# Review of a minibinder against a terminase

The starting design was a 63-residue minibinder that laid two helices against a helical surface of a terminase from the Terrabacteria group. The target sequence may represent a single domain.

Target sequence: MAKSPEARKIRRDLDKELESVAHERGHTLVWSAQEQAVIGLICDQIDRKVEIFAAYEESSDPKVKVKLSGEMRLLEQSVARLLRQVKTDVPGPESQRTVAARRAVRARWDRGSA

Starting binder: HRETAAQSIIRIMYDLQQKLVESLEADVAEASDEDREDFEDALNDQLDMLQEVVDMGEAEAAA

This is the structural model for those sequences.
């Protein structure tokens, strides 16, 4: 469940994008189970990064700060990897869609490189 | 709507990572001689991560 403002904004933007494409297509659209799981992981890891950044800012110990920065970098790498896994094309009510220009958790860039 | 949800996630990642870069820059500037190298290494690693996000944003816009 998204707790940080950032993760909540991501969820809202994804829902708005799906609704926008659904409106263009004239029918409802839903995230696939795989897409929902990846989106959930992205939001969870952003929530954790936000929490770790708060701990970083509150710490006065350089060794703790350096360690926390490394932990945040691992989360950043994970989010980037997850985002690349999700295709965000939403042409209809089925799963595994890319955004017709606007899917957040799928890299529609795969189509450009194919 | 002006950006895809993927672009929104990338921008949020950029904003959060830029804040960490700014904090690391301040820590480098204020670090003792003993700690400065560790913060500089962390800053350089974080700048590499920020560049990856920039590259993702460019790839997303090109598609």
């Amino acid at each position: 469940m998204a707790k940080s403002p950032e993760a909540r904004k991501i969820r809202r933007d994804l829902d708005k994008e799906l609704e926008s494409v659904a409106h263009e297509r004239g029918h409802t659209l839903v995230w696939s189970a795989q897409e929902q799981a990846v989106i959930g992981l992205i939001c969870d890891q952003i929530d954790r990064k936000v929490e770790i950044f708060a701990a970083y800012e509150e710490s006065s110990d350089p060794k703790v700060k350096v360690k926390l920065s490394g932990e945040m970098r691992l989360l950043e790498q994970s989010v980037a990897r997850l985002l690349r896994q999700v295709k965000t094309d939403v042409p209809g009510p089925e799963s595994q869609r890319t955004v017709a220009a606007r899917r957040a958790v799928r890299a529609r860039w795969d189509r450009g490189s194919a | 709507h002006r950006e895809t949800a993927a672009q929104s996630i990338i921008r949020i990642m950029y904003d959060l990572q830029q804040k960490l870069v700014e904090s690391l820059e301040a820590d480098v500037a204020e670090a003792s001689d003993e700690d400065r190298e560790d913060f500089e290494d962390a800053l350089n690693d974080q700048l590499d991560m920020l560049q990856e996000v920039v590259d993702m944003g460019e790839a997303e816009a090109a598609a």

Binder helix 1 supplied a hydrophobic stripe: I9, I12 and M13 covered target I10, V79, A80 and L83, while L20 and L24 lay around target Y56. On helix 2, F39 rested against target P62, K65 and V66. Binder D27 and D45 formed salt bridges with target K65 and R73, respectively.

All structures and binding effects here were computed and would need experimental confirmation. Each mutant was made from the best design so far, called the reference, and compared with it. Residues belong to the binder unless marked as the target's.

1. Given H to N at position 1, T to K at position 4 and Q to E at position 46, the mutant was expected to bind about as well as the reference. Residue 46, on helix 2, traded a hydrogen bond to target E76 for a salt bridge with target R73, and the binder shifted. The loop residues N1 and K4 only grazed target E17. The starting design remained the reference.

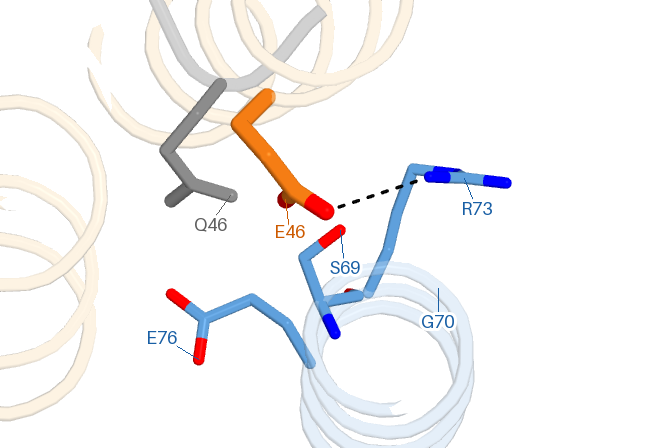
Q to E at position 46 beside target R73 and E76, with the old side chain gray, the new one orange and target residues blue. Here and below, any dashes link polar atoms that lie close in one sampled model; the text counts only contacts that most of the models share.

2. Predicted affinity following Q to E at position 7 and Q to E at position 46 turned out higher. E46 again paired with target R73 and now also hydrogen-bonded to target S69, while in the shifted pose E3 reached target K9. Position 7 had no lasting contact in either form. Since E46 had also appeared in mutant 1, it could not take sole credit. Both changes were carried forward.

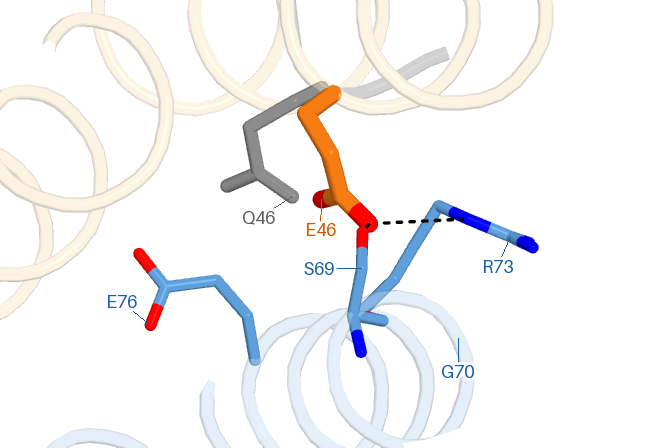
Q to E at position 46, with target S69, R73 and E76.

3. The mutant with A to I at position 5, M to W at position 13 and D to Y at position 38 showed reduced predicted binding. I5 spread over target I10, D13, L14 and W31, W13 kept methionine's partners, and Y38 leaned on target V66. However, the binder moved, separating E3 and S8 from target K9 and I12 from target I46. The added bulk may have cost more than it gained, and the changes were dropped.

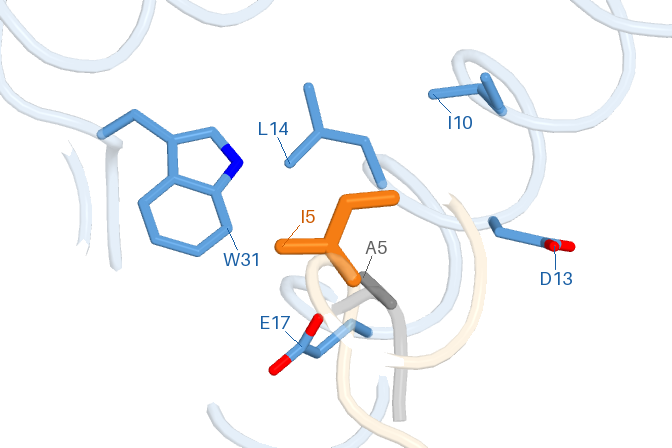
A to I at position 5 near target I10, L14 and W31, with the old binder overlaid on the new pose.

4. Given E to D at position 52 and M to L at position 56, the mutant was expected to roughly equal the reference. The shorter D52 lost a salt bridge to target R84, while L56 took over methionine's contact with target A80. That salt bridge seemed to contribute little. Neither change was kept.

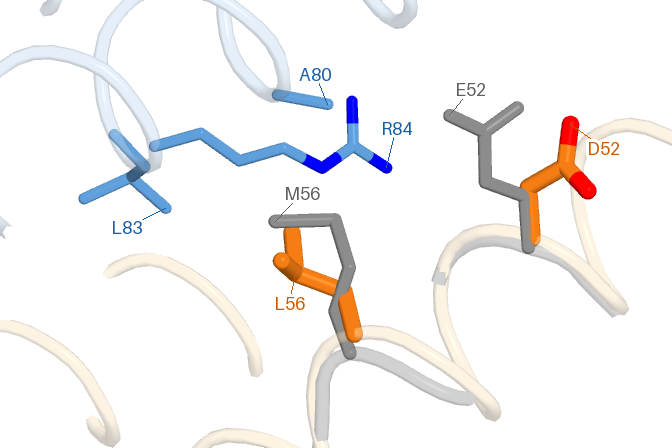
M to L at position 56 and E to D at position 52, with target A80, L83 and R84.

5. Computed affinity following M to F at position 49 and E to D at position 60 came out lower. M49 had touched target R73, E76 and Q77, whereas the ring met only target E76. D60 lost the salt bridge to target K87, and I10 left target L83 as the binder moved. Either change could have been responsible, and the reference stood.

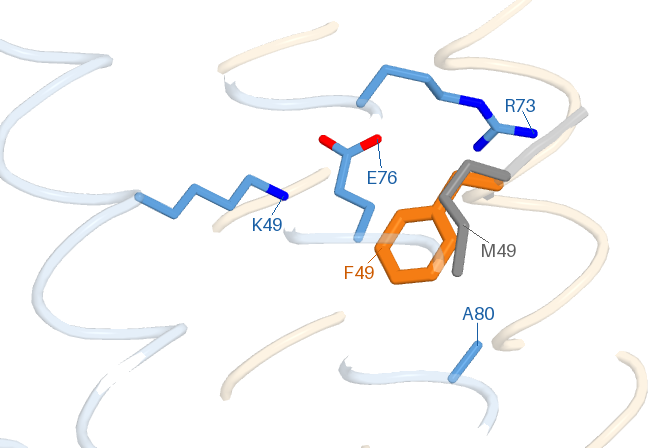
M to F at position 49 near target R73, E76 and A80, with the old binder overlaid on the new pose.

6. The mutant with A to R at position 5, M to F at position 49 and M to A at position 56 showed improved predicted binding. A5 had touched target L14 and bonded to target E17 through its backbone. Arginine formed a salt bridge with target E17 and hydrogen-bonded to the backbone of target L83 and V86, plausibly anchoring the start of helix 1 with its long reach and multiple donors. In the new pose, R2 paired with target E24, F49 lay against target E76 and Q77, and A56 gave up the packing on target A80. This mutant became the reference.

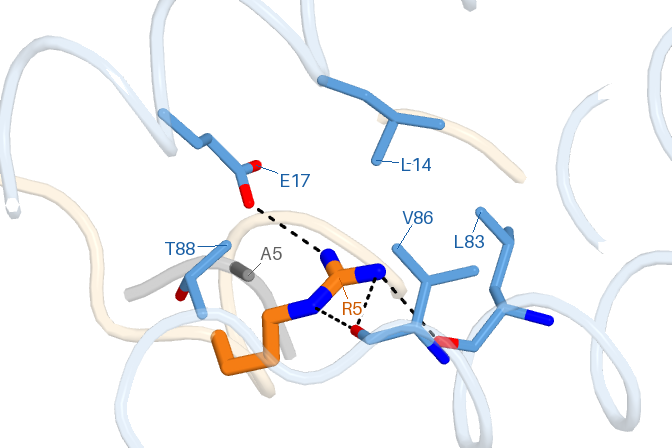
A to R at position 5 near target E17, L83 and V86, with the old binder overlaid on the new pose.

7. Given R to G at position 5, D to E at position 27, D to L at position 45 and F to M at position 49, the mutant was expected to fall short of the reference. Glycine replaced the arginine network with just a backbone hydrogen bond to target E17. E27 still paired with target K65 but lost the hydrogen bond to target Y56, and L45 touched target R73 without a salt bridge. M49 kept the ring's partners, so the polar losses seemed the likelier cause. Nothing was retained.

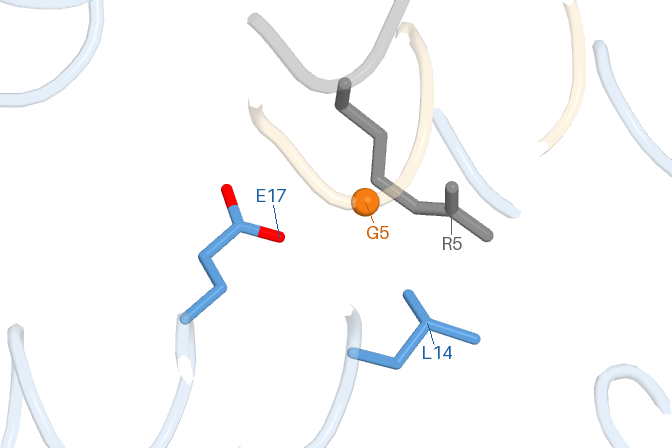
R to G at position 5 near target L14 and E17, with the old binder overlaid on the new pose.

8. Modelled affinity following M to I at position 13, D to S at position 35 and E to L at position 58 turned out lower. Residue 13 moved from target E76, V79 and A80 to target I46 and L83. S35 scarcely reached target P62, where aspartate had rested, and position 58 stayed off the interface. The binder also shifted, parting S8 from target E17 and I9 from target R84. No single cause was isolated, and the reference stayed.

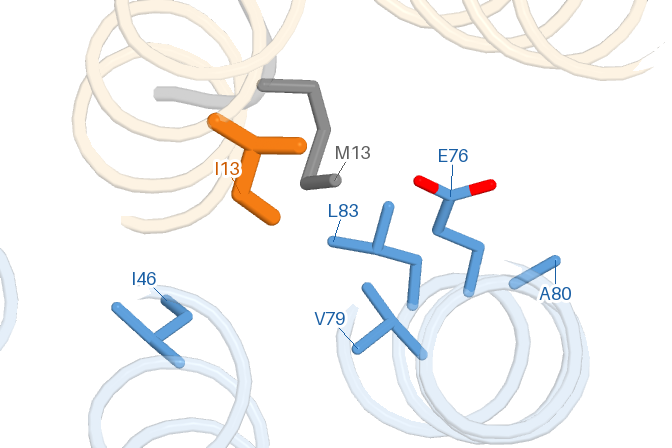
M to I at position 13, with target I46, V79, A80 and L83.

9. The mutant with Q to A at position 18 and K to D at position 19 showed essentially unchanged predicted binding. Position 18 had no stable partner. D19 turned a salt bridge with target E6 into a like-charge approach but stayed against target F53, which L20 now touched too. The charge pair appeared dispensable. The changes were not adopted.

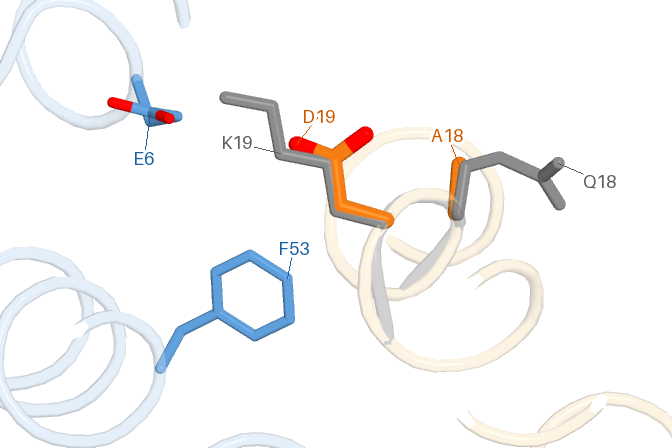
K to D at position 19 and Q to A at position 18, with target E6 and F53.

10. Given S to L at position 8, M to I at position 13, S to E at position 23 and G to V at position 57, the mutant was expected to surpass the reference. L8 packed against target E17 where serine had hydrogen-bonded, and I13 settled on target A80 and L83. E23 kept target F53 and added target Y56, despite nearing the negative target E57. V57 reached target R84, which glycine had not. Broader packing probably helped, though I13 had also been in mutant 8 and no change was tested alone. All four entered the reference.

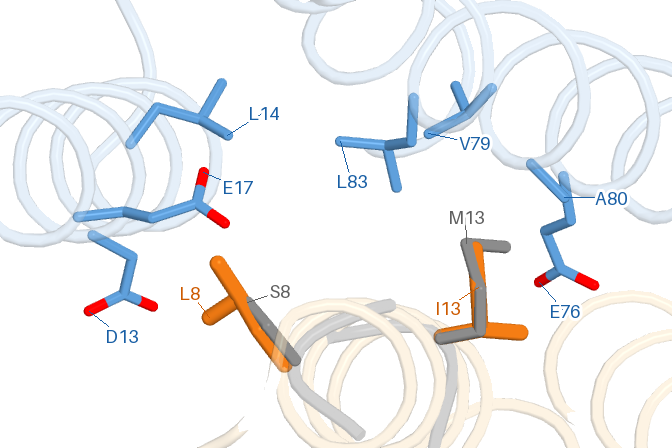
M to I at position 13 and S to L at position 8, with target E17, A80 and L83.

11. Predicted affinity following D to L at position 45 and E to Q at position 46 was about unchanged. Both residues lost their salt bridges to target R73 but still lay against it. Q46 also replaced a like-charge approach to target E76 with a hydrogen bond, which may have offset the loss. The reference kept its acids.

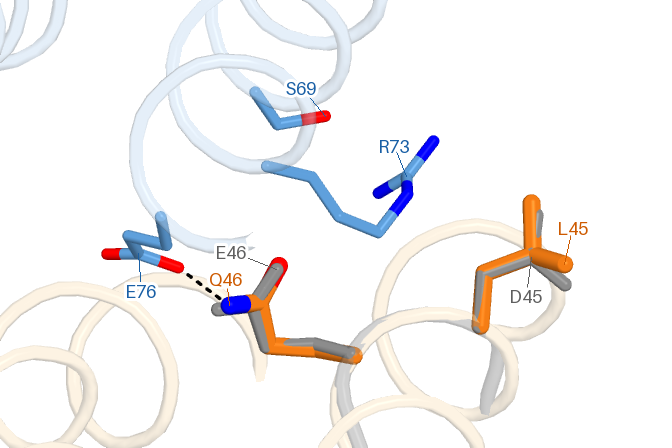
E to Q at position 46 and D to L at position 45, with target S69, R73 and E76.

12. The mutant with I to V at position 12 and F to Y at position 49 showed reduced computed binding. V12 still met target I10 and L83, with a smaller side chain. Y49 kept target E76 and Q77 but lost target A80, whose methyl group may favor a nonpolar neighbor. R5 and L8 also stopped packing against target E17. Both changes were discarded.

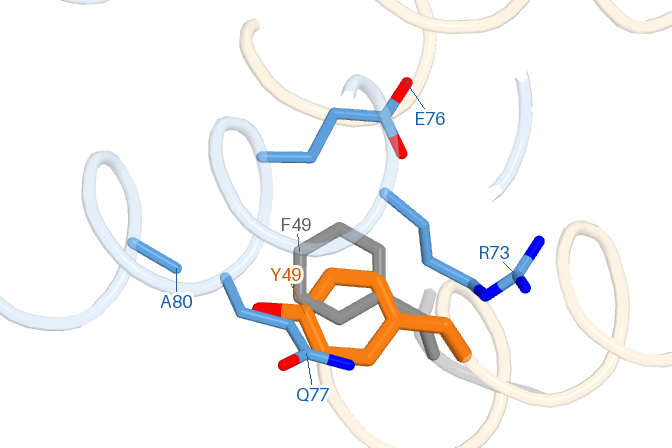
F to Y at position 49, with target E76, Q77 and A80.

13. Given L to F at position 8, I to V at position 13 and E to D at position 46, the mutant was expected to bind less well than the reference. F8 lay on target D13 and L14 instead of target E17, and in the altered pose R5 lost its salt bridge to that glutamate. V13 no longer reached target L83, while D46 kept the charge pair with target R73 but not the packing. Both the larger ring and the shorter side chains may have loosened the fit. The reference stood.

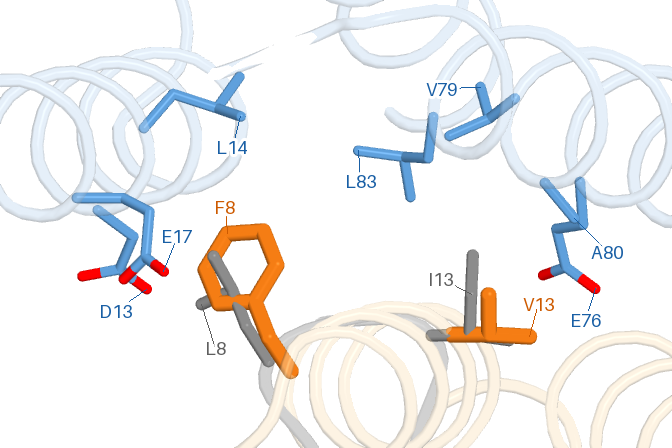
L to F at position 8 and I to V at position 13, with target D13, L14, E17, A80 and L83.

14. Modelled affinity following L to Y at position 8, E to M at position 46 and V to W at position 57 came out lower. Y8 left target E17 to hydrogen-bond with target D13, which lost its salt bridge to binder R11. R5 ceased packing against target E17 and V86. M46 touched target R73 without pairing its charge, and W57 lost valine's hold on target R84, perhaps through excess size. None was carried forward.

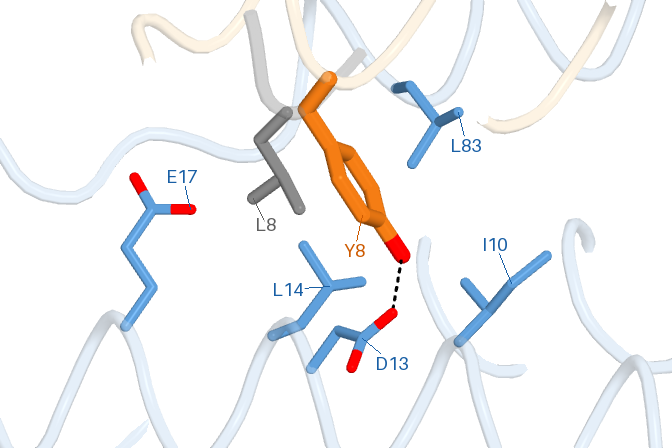
L to Y at position 8, with target D13, L14 and E17.

15. The mutant with L to Y at position 8, I to Y at position 9, Q to K at position 17 and F to H at position 49 showed reduced predicted binding. Y8 and Y9 added packing and hydrogen-bonded to the backbone of target L14 and A80, respectively, and K17 paired with target E76. But H49 kept only target Q77, and as the binder moved, R5 lost its salt bridge to target E17 and its packing on target V86. The gains apparently did not cover these losses, and the changes were dropped.

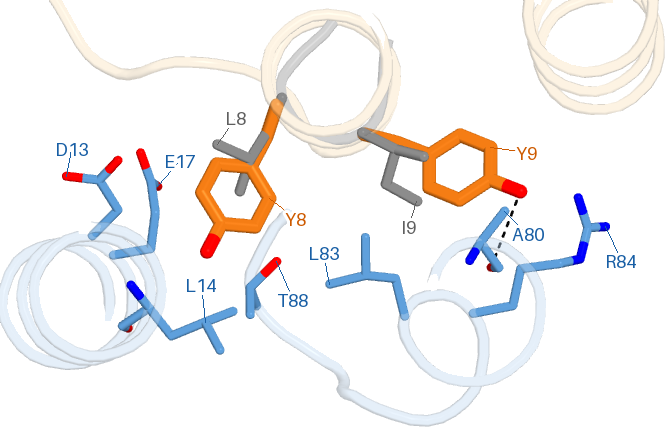
L to Y at position 8 and I to Y at position 9 near target L14, A80 and L83, with the old binder overlaid on the new pose.

16. Given L to G at position 8, E to Y at position 46 and E to R at position 60, the mutant was expected to fall far short of the reference. G8 lost contact with target E17, and glycine also tends to destabilize helices. Y46 hydrogen-bonded to target E76 but gave up the salt bridge to target R73. Where E60 had paired with target R84, R60 brought positive charge near target R84 and K87, probably adding repulsion. The reference was retained.

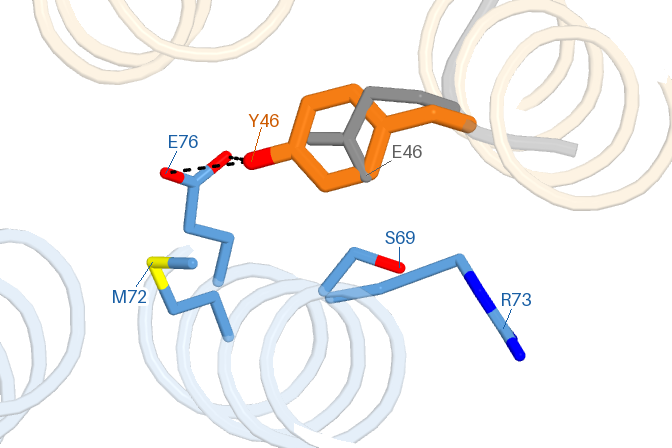
E to Y at position 46 near target R73 and E76, with the old binder overlaid on the new pose.

17. Computed affinity following R to G at position 5, E to Q at position 40 and F to M at position 49 turned out much lower. G5 merely brushed target L14, forfeiting arginine's bonds to target E17, L83 and V86. M49 lost target A80, and position 40 remained without a partner. Removing R5 seemed the likeliest cause, though it was not isolated. Nothing was kept.

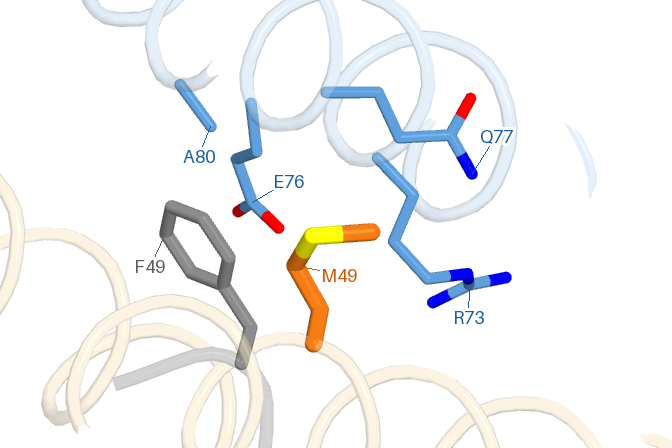
F to M at position 49, with target E76, Q77 and A80.

18. The mutant with R to Y at position 5 and D to Y at position 27 showed greatly reduced predicted binding. Y5 engaged target A80, L83, R84 and K87 but could not replace the salt bridge to target E17. Y27 rested on target P62 and K65, without aspartate's salt bridge or its hydrogen bond to target Y56. The binder shifted, and L8, I9 and I13 each lost packing. Aromatic bulk seemed a poor substitute for charged anchors at the ends of helix 1, and the reference stayed.

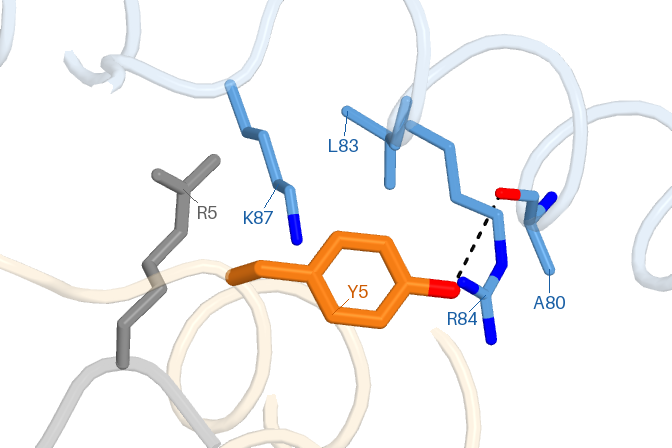
R to Y at position 5 near target A80, L83, R84 and K87, with the old binder overlaid on the new pose.

The best design overall was mutant 10, which included the changes from mutants 2 and 6. It was predicted to bind far better than the start, with a confidently modelled interface.

Final binder: HRETRAELIIRIIYDLQQKLVEELEADVAEASDEDREDFEDALNDELDFLQEVVDAVEAEAAA

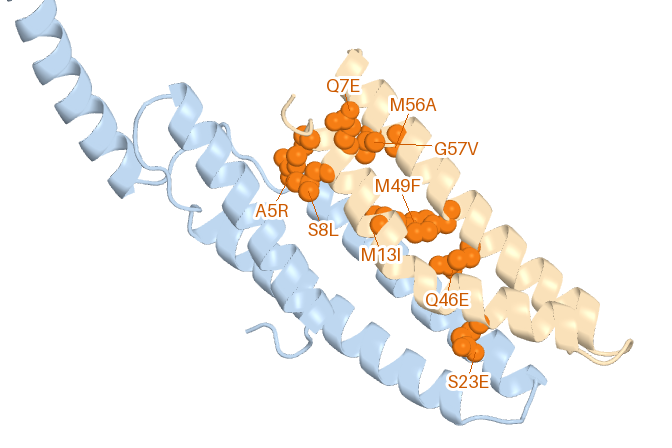
The final complex, with the target pale blue, the binder pale orange and side chains that differ from the start as orange spheres.

The predictions favored a hydrophobic helix 1 held by charged residues at both ends, although changes always came in groups and individual roles are inferred. At one end, arginine at position 5 linked target E17 to the backbone of target L83 and V86. At the other, aspartate at position 27 joined target Y56 and K65. Between them, medium aliphatic side chains suited positions 8, 9, 12 and 13, around target I10, E17, A80 and L83, and the unvaried leucines at 16, 20 and 24 continued the stripe.

On helix 2, the favored design combined the unvaried F39 with phenylalanine at 49 over target E76, Q77 and A80, and valine at 57 and glutamate at 60 beside target R84. Acids at 45 and 46 suited target R73, though leucine and glutamine together were predicted to do about as well. The predictions argued against replacing R5, putting glycine or an aromatic ring at 8, trimming 12 or 13 to valine, using a polar ring at 49, or placing positive charge at 60. Larger side chains often added local contacts while the binder lost its hold elsewhere.